Tuning a helical minibinder against HPr

A histidine, the residue that carries the phosphoryl group in the phosphocarrier protein HPr, sits at the edge of the site we are looking at. The target is HPr from Desulfovibrionales, and the binder is an 85-residue miniprotein. All structures and binding effects described here are computed, not measured.

Target: MNTTDAITKQVYIRNELGLHARPAAQIAQEAAKFSAHIKLKVGDMEADAKSVLDILSLAAARGKSITLQAHGQDAEKAVGHLERFFLDGFGES

Starting binder: SMRARVTRAVKDTLRLAKAGARDPGIDKARVHRKLRRLFRQLKRAARETDDPEDRRAYRMLMHEVVGVMKSVLGPAAVEGISFDD

Here is the predicted structure of the unmutated complex.
């Protein structure tokens, strides 16, 4: 792990269906706007936040705690931007 | 629901495809059939949904599934695949 540029935040799944295809695609699309390497971690599992398939494989349900971690020049912006999606429940109930 | 079925199908299929790292003796034909089935399920979901954000997500997944087939099984594995209805 590169600690000089690493930004880490804890986020929670708030929407009823969790990380299904729609929010996974939204996360991947938004993450792709940043050059930072961005990971989502759940327990021992990790996903590249720029891959819809990887995110879906986490199968994170409502209430699940996820570690959002990024490193790179725009890592702080990336994490803040993505955190908003989690806080907003991905625009879903 | 369609959303839940797609999520489970992706998780189950990727678990099998990633298991290729477990043993070189994995049944590649079975993995290939499962990946193609997932592609068809995603294509059908994209066609049938009336939610444009869901449709976009399913199409993004279709492209990533093709990538997985190429990566695990080689470029011949995607021969004849069409993204068109």
């Amino acid at each position: 792990m590169n600690t000089t540029d690493a930004i880490t935040k804890q986020v929670y799944i708030r929407n009823e269906l969790g990380l299904h295809a729609r929010p996974a695609a939204q996360i991947a699309q938004e993450a792709a706007k940043f050059s930072a390497h961005i990971k989502l971690k759940v327990g021992d599992m990790e996903a590249d936040a720029k891959s819809v398939l990887d995110i879906l494989s986490l199968a994170a349900a409502r209430g699940k705690s996820i570690t959002l971690q990024a490193h790179g020049q725009d890592a702080e912006k990336a994490v803040g931007h993505l955190e908003r999606f989690f806080l907003d429940g991905f625009g879903e109930s | 629901s369609m959303r839940a079925r797609v999520t489970r199908a992706v998780k189950d299929t990727l678990r099998l495809a990633k298991a290729g790292a477990r043993d070189p003796g994995i049944d590649k034909a079975r993995v290939h059939r499962k990946l193609r089935r997932l592609f068809r399920q995603l294509k059908r979901a994209a066609r049938e949904t009336d939610d444009p954000e869901d449709r976009r997500a399913y199409r993004m997944l279709m492209h990533e599934v093709v990538g997985v087939m190429k990566s695990v099984l080689g470029p011949a594995a995607v021969e004849g695949i069409s993204f068109d209805d």

The binder lays helices 1 and 3 across a largely nonpolar patch formed by the target's A21, A25, V52, L53 and L56. The target's H20, R22, S51 and D54 make a polar rim. Each variant is built on the baseline, the best design so far, and every change is in the binder.

We begin with E53→Y/A57→G in helix 3, where the glutamate lies against the target's R22 and the alanine against its A21. This form is predicted to perform far worse than the baseline. The tyrosine still meets R22, now joined by the binder's D54, but the glycine only brushes A21 and A25. Losing a methyl group and loosening the helix could both hurt, though the tyrosine may share the blame.

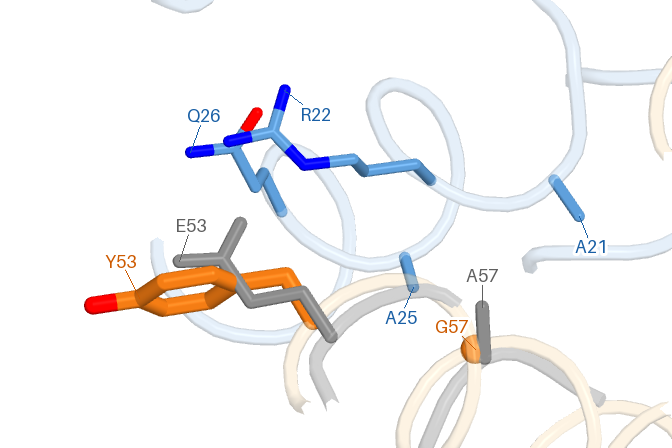
E53→Y/A57→G near the target's A21, R22 and A25, with old side chains gray, new ones orange and target residues blue. The close-ups each come from a single predicted structure, whose polar contacts are dashed; the description keeps to bonds found in a majority of the models.

In R56→V/E64→L, the arginine only grazes the target's Q29, while the glutamate hydrogen-bonds to the target's S51 and the backbone of V52 and L53. The swap is expected to leave a much weaker binder, and no reliable pose emerges. The glutamate appears to cap the start of a target helix, where backbone NH groups need an acceptor, and leucine cannot do that.

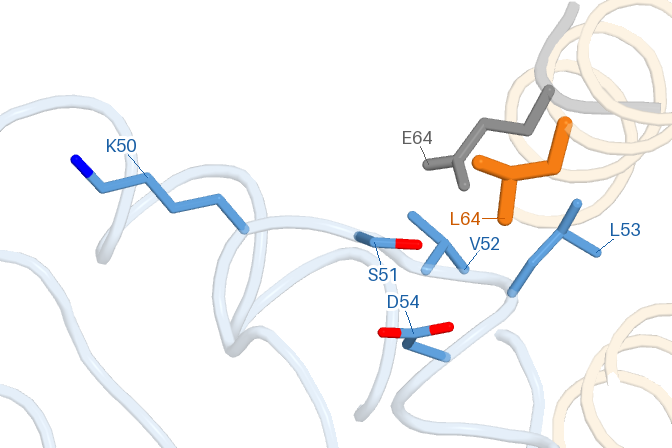
E64→L, laid onto the baseline pose, beside the target's S51, V52 and L53.

R3→L/K11→M takes two charges off helix 1. The arginine rests on the target's L17 and H20, near the like-charged R22, and the lysine touches its A59. Predicted binding goes down sharply, and the complex cannot be placed with confidence. Any relief of repulsion is apparently outweighed, perhaps because these partly exposed positions suit polar side chains.

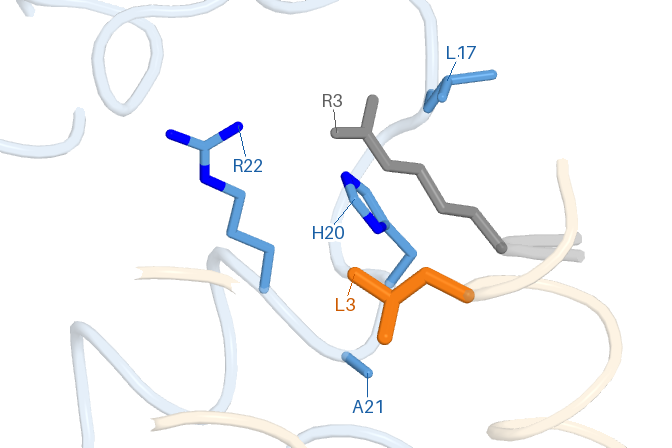
R3→L beside the target's L17, H20 and R22.

R3→Q/M60→H alters that same arginine and a methionine lying on the target's A25 and V52. Modeling suggests that the binder loses affinity. The glutamine keeps H20 but not L17, and the histidine keeps V52 but not A25, although the binder's V10 picks up the target's S57. Both replacements cover less nonpolar surface, which may explain the loss.

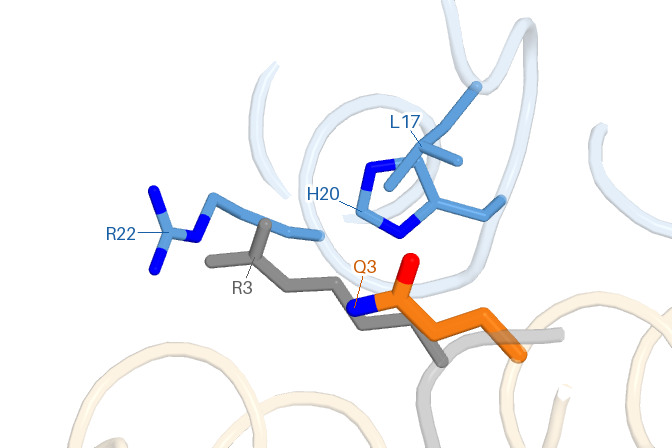
R3→Q with the target's L17, H20 and R22.

L14→G/R56→Q replaces a leucine that leans on the target's L53 and the arginine that skims its Q29. Against HPr, this form is predicted to outperform the baseline, and both changes are carried forward. The glycine scarcely reaches the target's S57, the glutamine still only skims Q29, and the binder's K18 gains a hydrogen bond to the backbone of the target's E46. That bond may help, but the contacts give no clear account of the gain.

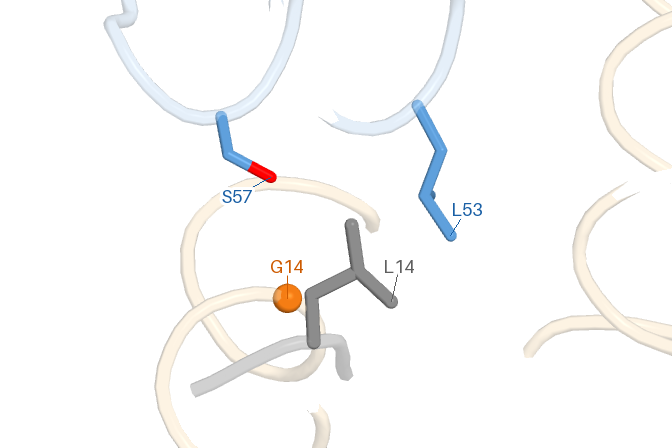
L14→G beside the target's L53 and S57.

In the new baseline, the binder's R3 touches the target's H20, and its E53 forms a salt bridge with the target's R22. Swapping in R3→F/E53→L should, by prediction, leave a far weaker binder. Both new side chains keep those neighbors, but the salt bridge goes, and the binder's E64 and V65 no longer nestle against the target's L53. Greasy residues on the rim may be shifting the fit at the center.

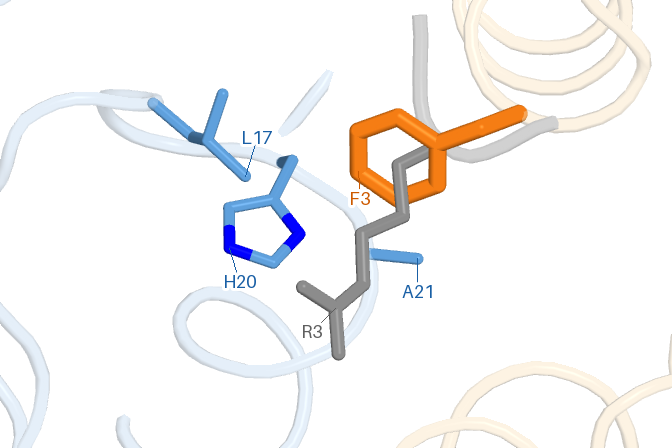
R3→F near the target's L17, H20 and A21.

R3→F/L61→Y pairs the same replacement beside H20 with a change to the leucine seated among the target's V52, L53 and L56. Computed binding falls steeply, with no dependable pose. Tyrosine is plausibly too bulky and polar for that seat, but the phenylalanine was also in the previous poor variant.

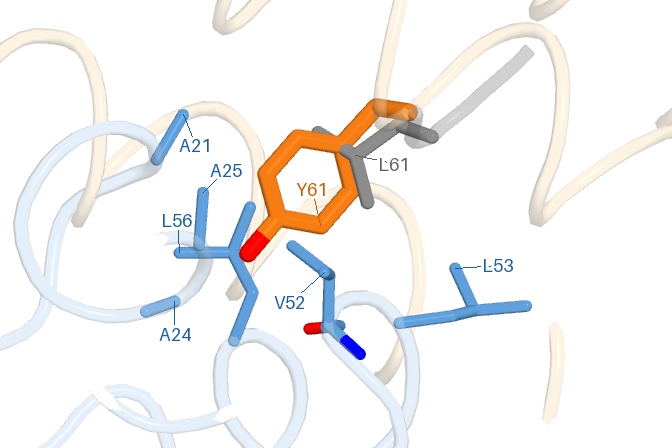
L61→Y, laid onto the baseline pose, among the target's A21, V52, L53 and L56.

R15→H/E53→R changes an arginine in faint contact with the target's M45 and reverses the charge of the glutamate paired with its R22. Modeling suggests that the binder roughly retains its affinity, and the baseline stays. The histidine brushes the target's M45 and S57, and the new arginine lies along R22 despite their like charges. So the salt bridge seems dispensable, at least in this pairing, perhaps because a long polar side chain can keep contact while turning its charge to solvent.

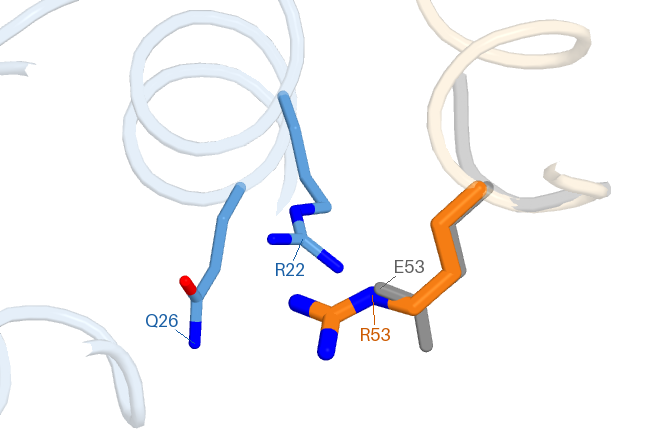
E53→R beside the target's R22 and Q26.

A57→G/M60→L involves the alanine on the target's A21 and the methionine, which in this baseline spans the target's A25, Q29 and V52. The predicted performance is far below the baseline's. Glycine again makes only glancing contact, and leucine holds Q29 alone. The shorter, branched leucine probably cannot follow methionine's path, so together the changes thin the nonpolar contact.

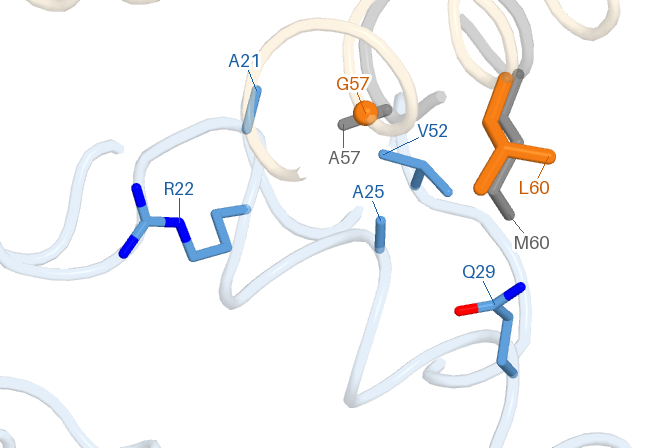
A57→G/M60→L facing the target's A21, A25, Q29 and V52.

A57→G/E64→F combines that alanine over A21 with the glutamate bonded to the target's S51 and adjoining backbone. The swap is expected to weaken the binder greatly, and the pose becomes uncertain. A phenyl ring offers those backbone groups no comparable acceptor, although the glycine may do damage of its own.

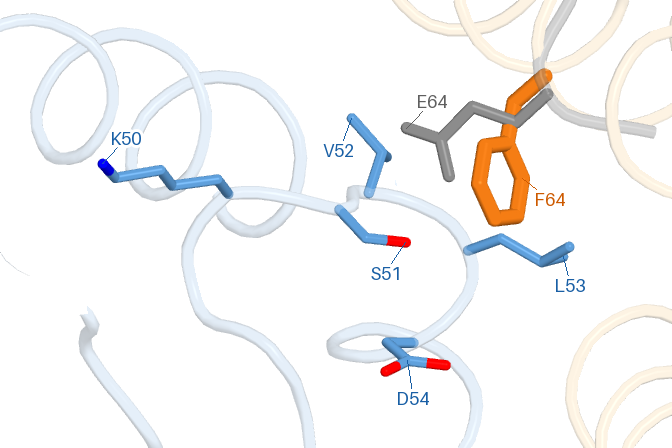
E64→F, laid onto the baseline pose, against the target's S51, V52 and L53.

E64→Y/V65→W alters the capping glutamate and the neighboring valine, which touches the target's L53. Predicted binding drops a long way. Tyrosine keeps a hydrogen bond to the backbone of V52 but loses S51 and L53, and tryptophan hardly meets L53. Farther off, the binder's K18 lets go of the target's E46, and its E53 eases away from R22. Two large rings apparently reseat the binder, and a hydroxyl seems a poor stand-in for a carboxylate.

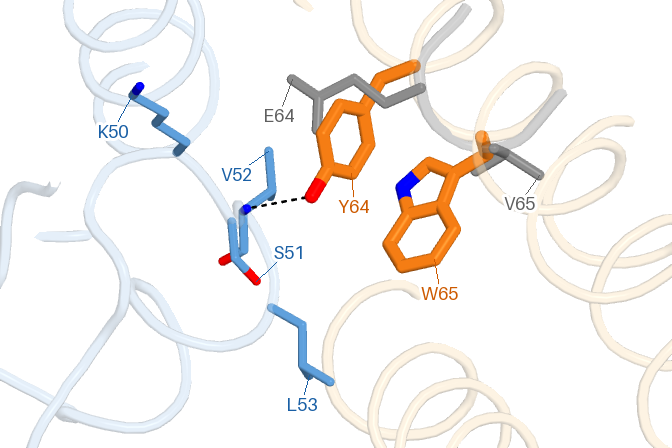
E64→Y/V65→W, with the old binder laid onto the new pose, near the target's S51, V52 and L53.

M60→W/L61→M changes the central pair, with the methionine on the target's A25, Q29 and V52 and the leucine on its V52, L53 and L56. Modeling points to a large loss of affinity. Tryptophan gives up A25, and the new methionine trades L53 and L56 for A21. A new salt bridge from the binder's D54 to the target's R22 does not make up for it. Shape seems to matter here as well as hydrophobicity.

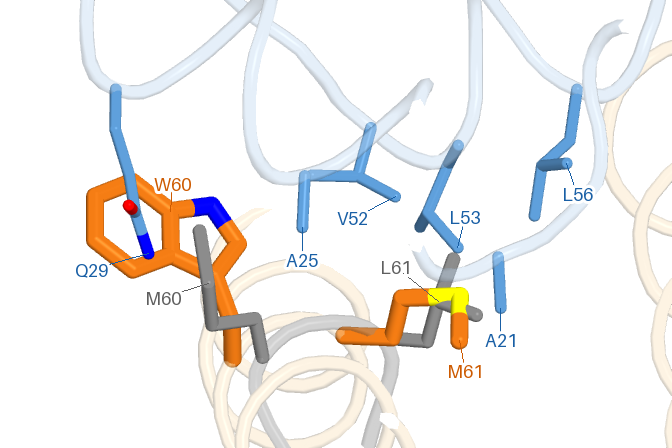
M60→W/L61→M over the target's A21, A25, V52, L53 and L56.

In K18→R/Y58→V, the lysine bonds to the backbone of the target's E46 and pairs with its D54, while the tyrosine rests on its A21. This form is predicted to do far worse than the baseline. Arginine keeps the salt bridge but loses the backbone bond, valine finds no lasting contact, and the binder's V65 leaves the target's L53. The binder's D51 and D54 both pair with the target's R22, yet rim charges apparently cannot replace the lost packing.

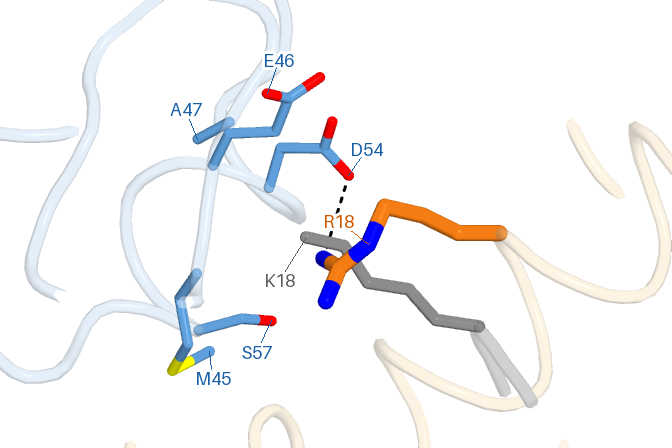
K18→R near the target's E46, D54 and S57.

E53→Y/Y58→F changes the glutamate paired with the target's R22 and the tyrosine on its A21. The swap should make a much weaker binder, according to the prediction. Both rings keep their neighbors, and the binder's D51 takes over the salt bridge to R22. The contacts do not explain so large a loss, though tyrosine at 53 has now appeared in two poor variants.

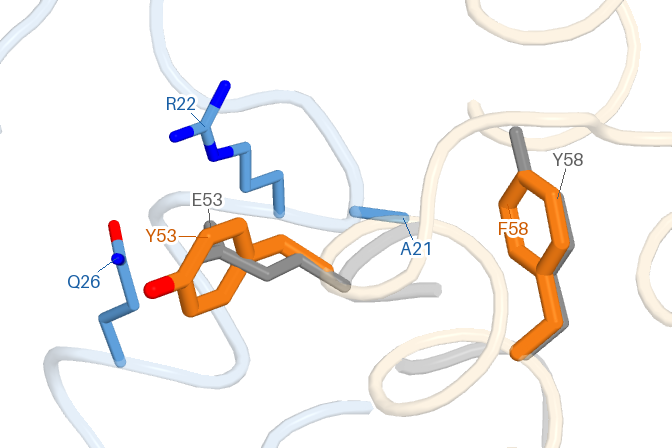
E53→Y/Y58→F beside the target's A21, R22 and Q26.

G14→L/Q41→L restores leucine where glycine scarcely reaches the target's S57, and replaces a helix 2 glutamine with no lasting target contact. Predicted binding goes up, and this becomes the baseline. L14 lies against the target's L53 and S57, while L41 stays out of the interface. The binder's K11 loses the target's A59, and its K18 loses the E46 bond. Renewed packing may help, or L41 may steady the helical bundle. Since both removing and restoring L14 accompanied gains, its own contribution is unresolved.

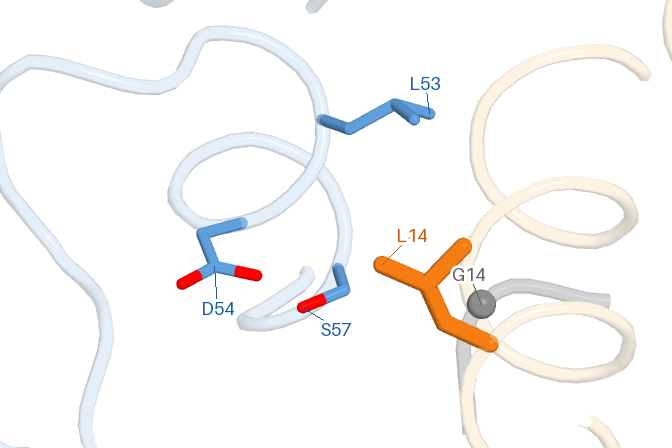
G14→L beside the target's L53, D54 and S57.

E53→D/E64→K shortens the glutamate paired with the target's R22 and reverses the charge of the one bonded to its S51, V52 and L53. Modeling suggests a heavy loss of affinity. Aspartate touches R22 without a salt bridge, lysine touches V52 and L53 without hydrogen bonds, and the binder's M60 slips off V52. The lysine is the likelier cause, since its charge opposes the positive end of the target helix.

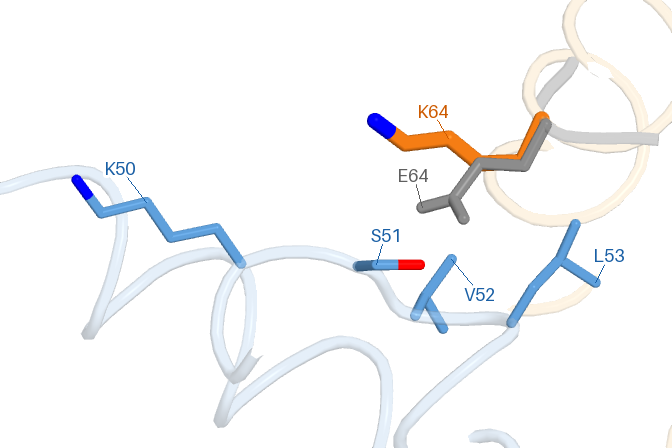
E64→K near the target's K50, S51, V52 and L53.

The best design overall is the starting binder with Q41→L/R56→Q: SMRARVTRAVKDTLRLAKAGARDPGIDKARVHRKLRRLFRLLKRAARETDDPEDRQAYRMLMHEVVGVMKSVLGPAAVEGISFDD

Its modeled interface is confident, and it is predicted to bind far better than the start. Neither changed residue makes substantial contact with HPr, so their effect is presumably indirect, and neither was tried alone.

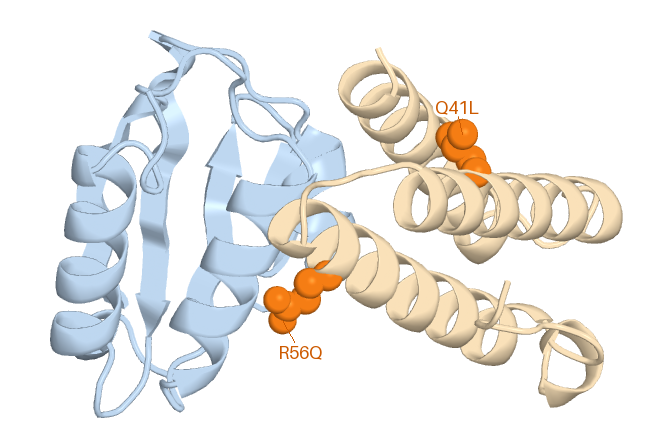
The final complex, with the target pale blue, the binder pale orange and the side chains that differ from the start as orange spheres.

Because changes always came in pairs, the lessons for single positions are inferences. The predictions most consistently favor glutamate at binder position 64, capping the target helix at S51, V52 and L53. Nonpolar, aromatic and positive replacements all came with large losses. Over the target's nonpolar patch they favor a close fit from the binder's A57, Y58, M60, L61 and V65, with T7, V10 and L14 covering the target's L53, L56 and S57 from helix 1.

On the rim, they favor keeping the binder's R3 beside the target's H20, its K18 opposite the target's D54, and a long polar side chain at 53 along the target's R22, where charge seems negotiable. They disfavor glycine at 57, larger rings at 60, 61 and 65, hydrophobic residues at 3 and 53, and trading central packing for extra salt bridges at the edge.